Scientist: The target is a YceI family protein from Mycobacteriales, with this sequence: MFMNTSDRSHTEAVERTGVWKLDPATADIRFSARGLWGLLSVSGRFRHASGSMTWNQDGTASVLLEVQAASITTGMAMRDRHLRGAEFLDVQAHPVIIFSGHAIGHGETRLVVTGKLVVRDAAMEVQLDVEFEPDASGLVAATTARIDVSAFGVVPRSGIARPNVDLELRGRAHQTSSMP

The starting minibinder is: MEINLNKIGDDKEIIEVFDRFFDRFVEEFKDGSEDEAVEESIKVLKEALFVSNLSDEVIDYIKERLKKAYEE

Colleague: All structures and binding effects here are predicted by computer, and none is measured in a laboratory.

Scientist: The first trial is E28R, in the binder's first helix. The starting design has no reliable placement on the target, so E28 has no clear partner. What happens?

Colleague: E28R is predicted to boost binding, and this variant becomes the working design. R28 hydrogen-bonds to the backbone of target S158, so its long, hydrogen-donating side chain may help anchor the helix.

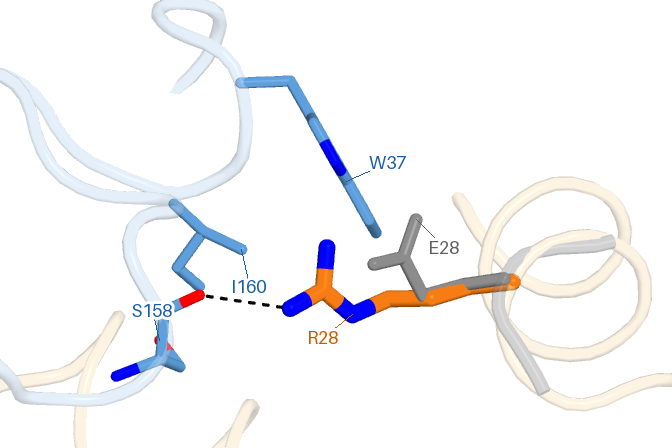
E28R, with the old side chain in gray, the new one in orange, and target W37, S158 and I160 in blue. Here and below, any dashes link polar atoms that lie close in one sampled model; the text counts only contacts that most of the models share.

Scientist: Next come E47Q, L49R and F50L. In the second helix, E47 rests against target P156 and hydrogen-bonds to S158, while L49 grazes target R79. The binder's loop residue F50 meets target V42, R79, L83 and F88.

Colleague: The modelled interaction gets much weaker, with no dependable pose. Placing arginine near target R79 could cause repulsion, but the substitutions cannot be separated here.

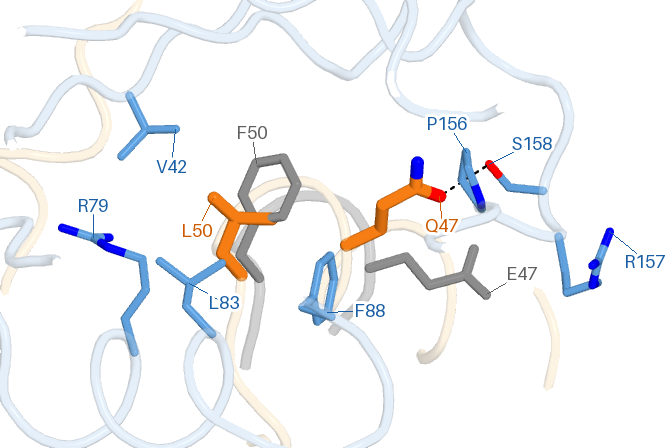
F50L and E47Q near target V42, R79, L83, F88, P156 and S158.

Scientist: What about E47R with S52T? E47 contacts target P156 and S158, and the binder's loop residue S52 hydrogen-bonds to target H82.

Colleague: That pair is expected to hurt badly. The binder's placement becomes uncertain, perhaps because arginine cannot accept hydrogen bonds as glutamate does, or because threonine's methyl group crowds the loop.

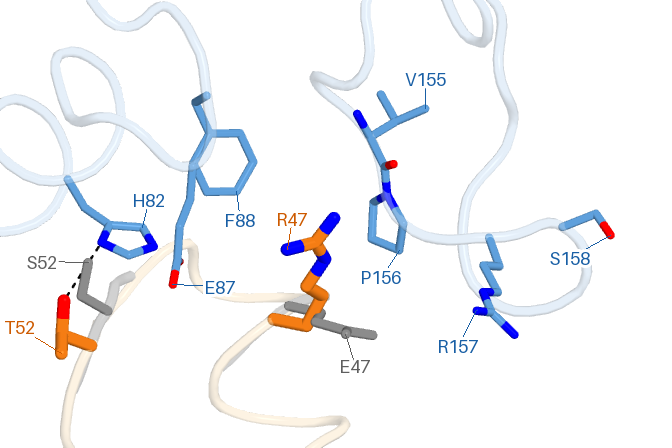
E47R and S52T with target H82, E87, P156, R157 and S158.

Scientist: Another trial combines F21Y, R28A and E47K. F21, in the first helix, lies against target L36, L39 and L40, while R28 and E47 both hydrogen-bond to target S158.

Colleague: They are predicted to diminish binding sharply, leaving no convincing complex. Both links to target S158 are at risk, and tyrosine brings a hydroxyl to a greasy patch, so any of them could contribute.

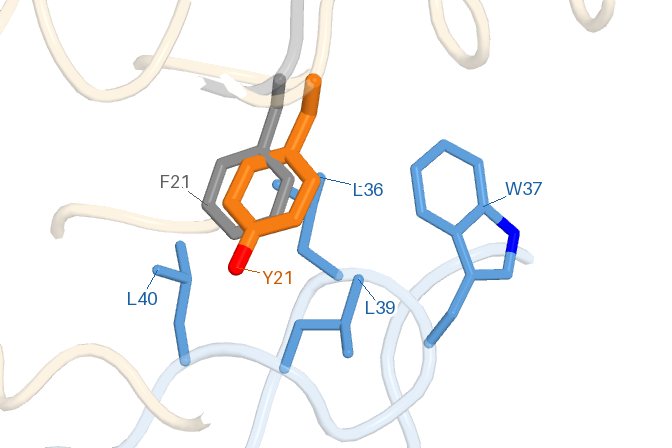
F21Y beside target L36, W37, L39 and L40.

Scientist: And V17N, K43Y and F50Q? V17 in the first helix touches target L40, K43 in the second has no lasting partner, and F50 sits among target V42, R79, L83 and F88.

Colleague: The modelled interaction gets weaker and loses its defined pose. Polar amides probably suit those largely hydrophobic surfaces poorly. The working design still carries only E28R.

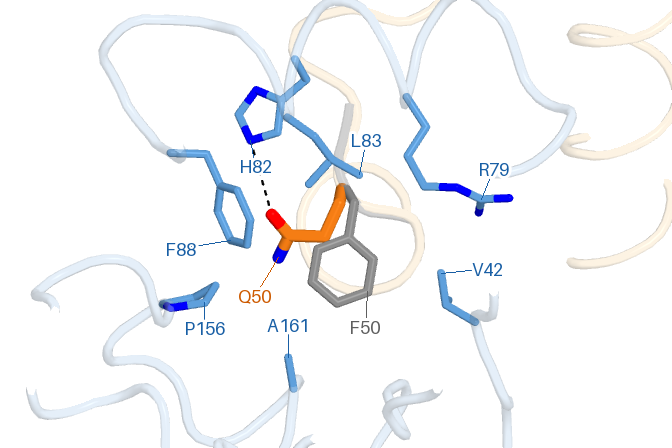
F50Q among target V42, R79, L83 and F88.

Scientist: Suppose F50L comes with V51I. F50 occupies that same patch, and its loop neighbor V51 leans on target M78 and R79.

Colleague: This is expected to help, and both join the working design. L50 retains target V42, R79 and L83 but not F88, and I51 keeps valine's partners. Target R79 also gains contact with binder L5 and the backbone of binder I8. The reshaped hydrophobic pair may seat the loop better, though neither earns the credit alone.

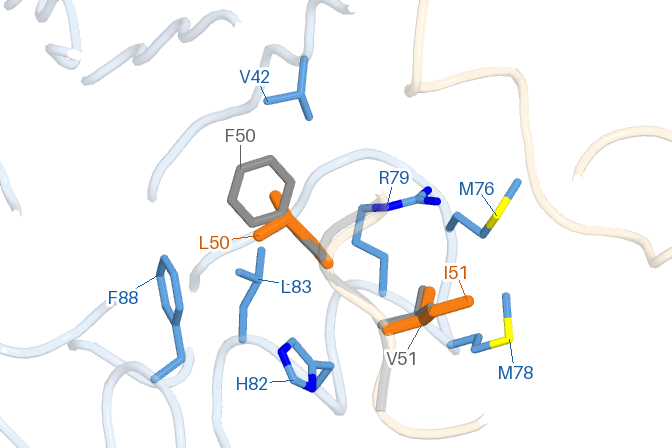
F50L and V51I with target V42, M78, R79, L83 and F88.

Scientist: How do N6Y and E47D fare? N6, in the binder's opening loop, hydrogen-bonds to the backbones of target S43 and T74. E47 still meets target P156 and S158.

Colleague: The modelled interaction becomes far weaker, with no trustworthy placement. Tyrosine may be too bulky to replace the small amide, and aspartate, though still negative, may lack glutamate's reach.

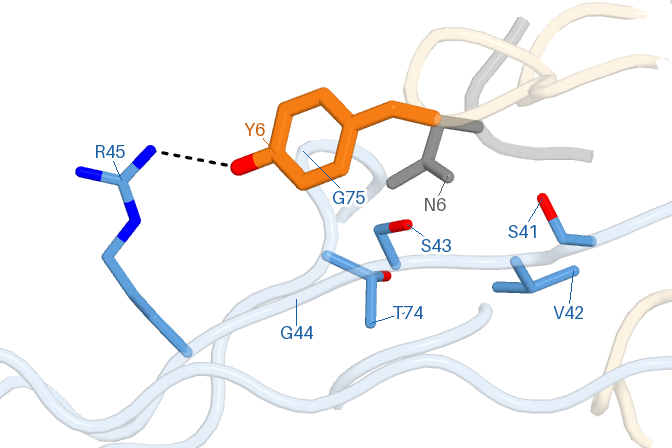
N6Y near target S41, S43, T74 and G75.

Scientist: What does S52P do alone? The binder's serine hydrogen-bonds to target H82 through both backbone and side chain.

Colleague: It is predicted to diminish binding greatly, and no clear pose emerges. Proline has neither a hydroxyl nor a backbone NH and restricts the loop's shape, any of which could explain the loss.

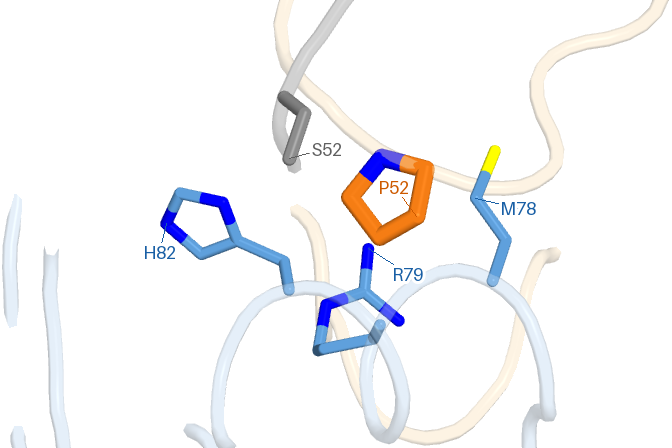
S52P laid onto the earlier design's pose, beside target M78, R79 and H82.

Scientist: Now take L5I, F21L and A48G. In the opening loop, L5 touches target L40, V42 and R79, with backbone hydrogen bonds to S41 and R79. On the helices, F21 now meets target L36, W37 and L39, and A48 meets target L36.

Colleague: The modelled interaction gets much stronger, and all three enter the working design. I5 preserves leucine's contacts, L21 lies against target W37, L39 and L40, and G48 only brushes target L36 and L40. Binder F25 and R28 gain contact with target W37, and binder N6 gains a backbone hydrogen bond to target R79. Smaller side chains may let the helices settle closer, but no substitution is isolated.

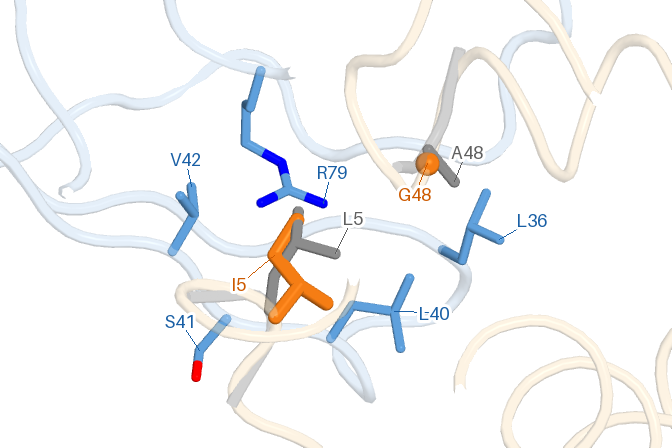
L5I and A48G with target L36, L40, S41, V42 and R79.

Scientist: What follows from I8T, L21S and E47W? The binder's loop backbone at I8 hydrogen-bonds to target R79, L21 covers target W37, L39 and L40, and E47 contacts target P156 and S158.

Colleague: They are expected to hurt severely, and the pose is unresolved. Serine likely gives up hydrophobic packing, while tryptophan puts a bulky ring where a carboxylate fits.

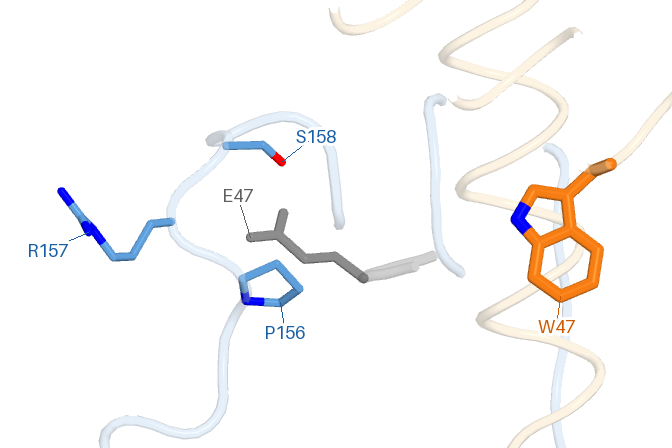
E47W laid onto the earlier design's pose, near target P156, R157 and S158.

Scientist: Then there is K46A, in the second helix, where lysine makes no persistent contact with the target.

Colleague: It is predicted to diminish binding substantially. Alanine has no steady partner either, yet the binder shifts: its N6 loses target R79, its R28 loses target I160, and its V44 loses target L36. Direct contacts at position 46 do not explain this.

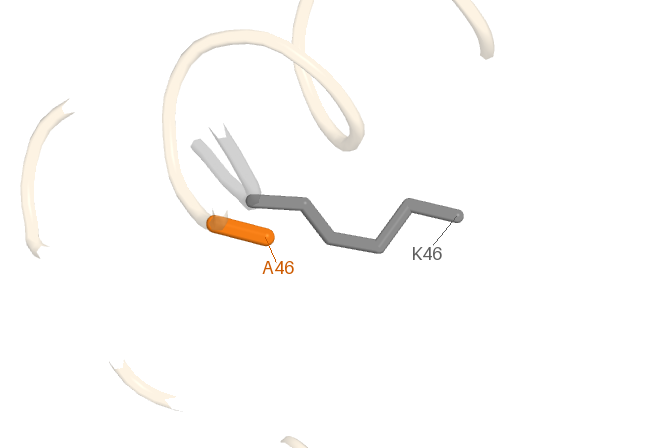
K46A, with no target residue close enough to be drawn.

Scientist: And N4L? That asparagine in the opening loop only skims target S41.

Colleague: The modelled interaction gets far weaker. L4 presses against target S41 and binder E40 gains a salt bridge to target R157, but binder I5 loses packing with target V42 and R79, and binder N6 loses its bond to target T74. Leucine may pull its neighbors out of position.

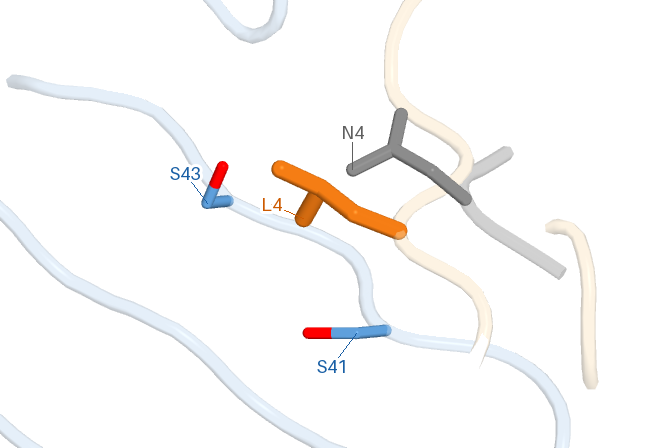
N4L beside target S41 and S43.

Scientist: What about N6S? The asparagine hydrogen-bonds to the backbones of target S43 and T74, and its own backbone bonds to target R79.

Colleague: This is expected to hurt a great deal. S6 bonds only to target S43, and binder I5 and I8 lose contacts with target R79. Serine seems too short to bridge to target T74, and new packing by binder I51 and S52 apparently cannot compensate.

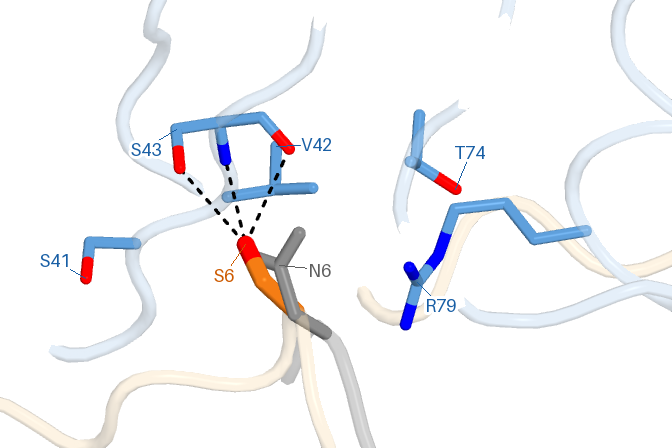
N6S with target S41, V42, S43, T74 and R79.

Scientist: Consider E2K, R24V and N53E. Near the binder's start, E2 forms a salt bridge with target R34 and a hydrogen bond with S41. R24 in the first helix lies on target W37 and L39, and the binder's loop residue N53 has no regular partner.

Colleague: Together they are predicted to diminish binding. V24 keeps arginine's partners and E53 grazes target M78, while K2 puts positive charge against target R34. Trading attraction for repulsion is a plausible cause, though it is not tested alone.

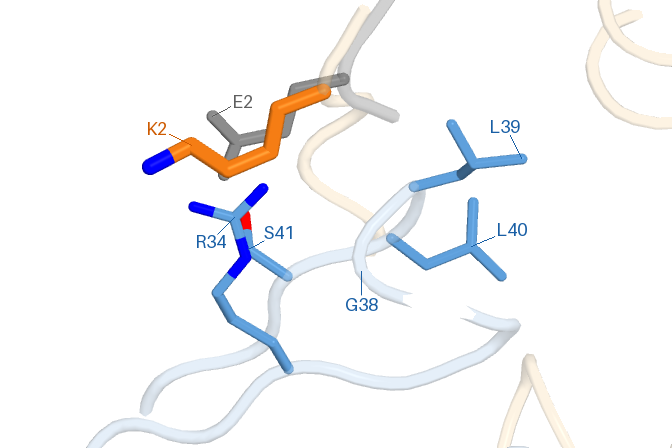
E2K near target R34, L39, L40 and S41.

Scientist: How about R28M with L49E? R28 now rests against target W37 and I160, and the backbone of L49 hydrogen-bonds to target R79.

Colleague: The modelled interaction weakens drastically, with no reliable arrangement. Methionine could still pack and glutamate keeps the same backbone, so these contacts offer no clear explanation.

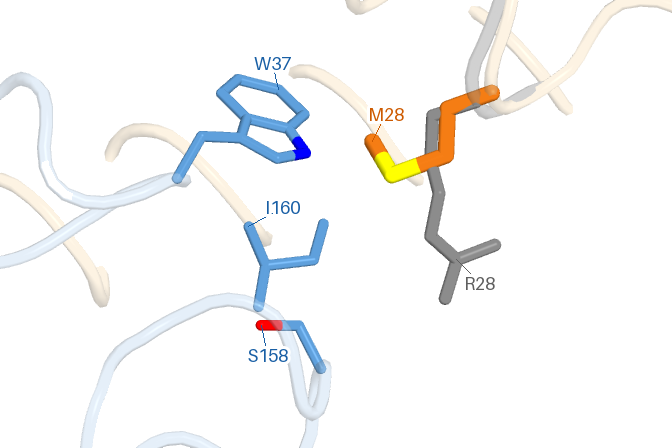
R28M laid onto the earlier design's pose, with target W37, S158 and I160.

Scientist: And R24Y by itself, replacing the arginine that lies across target W37 and L39?

Colleague: It is expected to hurt. Y24 keeps target L39 but loses W37. Binder F25 also loses that tryptophan, and binder R28 loses target I160. A rigid ring may follow this surface less well than arginine's flexible chain.

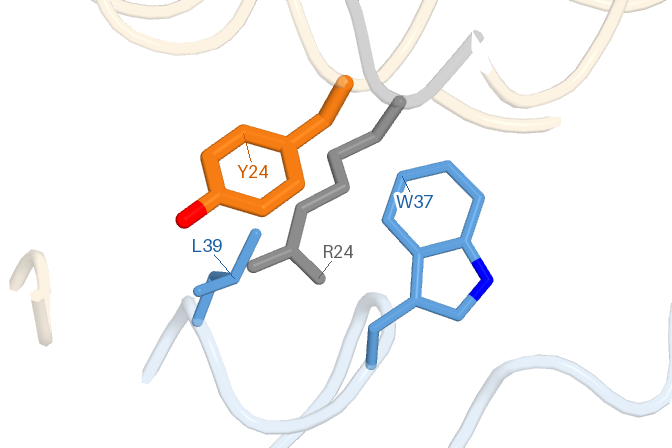
R24Y beside target W37 and L39.

Scientist: What do I3V and I51V do? I3 pairs its backbone with target L39 and S41 and touches L40, while I51 sits against target M78.

Colleague: The modelled interaction gets weaker. V3 keeps the same contacts, but V51 leaves target M78 and only brushes H82. Both side chains lose a carbon, so reduced hydrophobic packing is a likely reason.

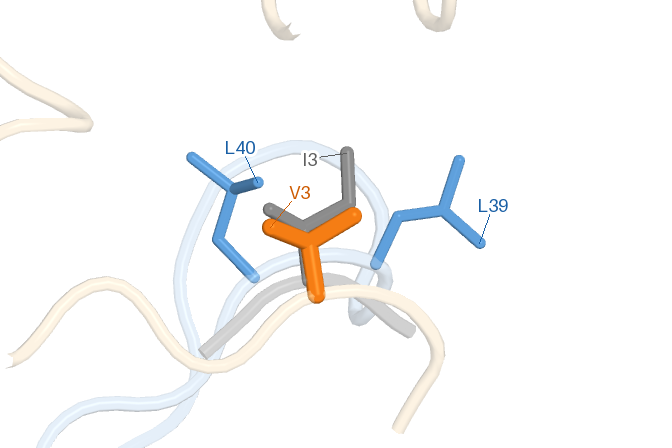
I3V beside target L39 and L40.

Scientist: What about I3D, I8A and E47Y? I3 runs along target L39, L40 and S41, the I8 backbone bonds to target R79, and E47 meets target P156 and S158.

Colleague: They are predicted to diminish binding steeply, leaving the placement uncertain. Charge beside target L40 and loss of the carboxylate near target S158 could both contribute.

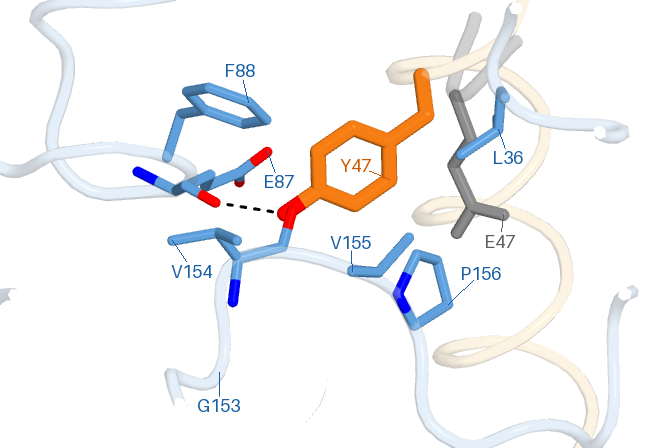
E47Y near target L36, E87, F88, V155 and P156.

Scientist: Which design comes out best overall?

Colleague: It is the working design carrying L5I, F21L, E28R, A48G, F50L and V51I. Its interface is confidently modelled, and its predicted binding is far better than at the start. Its sequence is: MEININKIGDDKEIIEVFDRLFDRFVERFKDGSEDEAVEESIKVLKEGLLISNLSDEVIDYIKERLKKAYEE

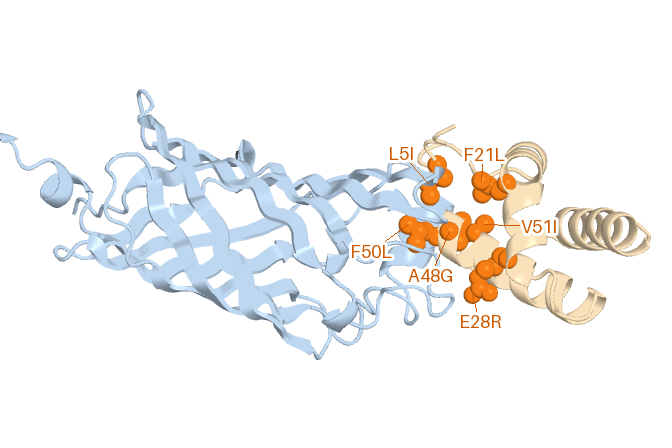
The whole final complex, with the target pale blue, the binder pale orange and side chains that differ from the start as orange spheres.

Scientist: So what does this target want from a binder?

Colleague: The predictions favor an opening loop that pairs its backbone with target L39 and S41, with hydrophobic I3 and I5 covering target L40 and V42. They also favor an acidic E2 facing target R34, and the amide of N6 bridging target S43 and T74.

On the helices, they favor L21, F25 and the long arginines R24 and R28 around target W37, along with V44 and a small residue at 48 beside target L36. Glutamate is preferred at 47, by target S158, although it is never substituted alone. In the following loop, aliphatic L50 and I51 suit target V42, L83 and M78, while S52 offers a hydroxyl to target H82. Backbone groups at binder positions 5, 6, 8 and 49 engage target R79.

The predictions argue against polar residues on the hydrophobic patches, positive charge facing target R34 or R79, and, on the binder, serine at 6, tyrosine at 24 or proline at 52. They also favor keeping binder N4 and K46, where even with little direct contact the substitutions tried are expected to hurt badly.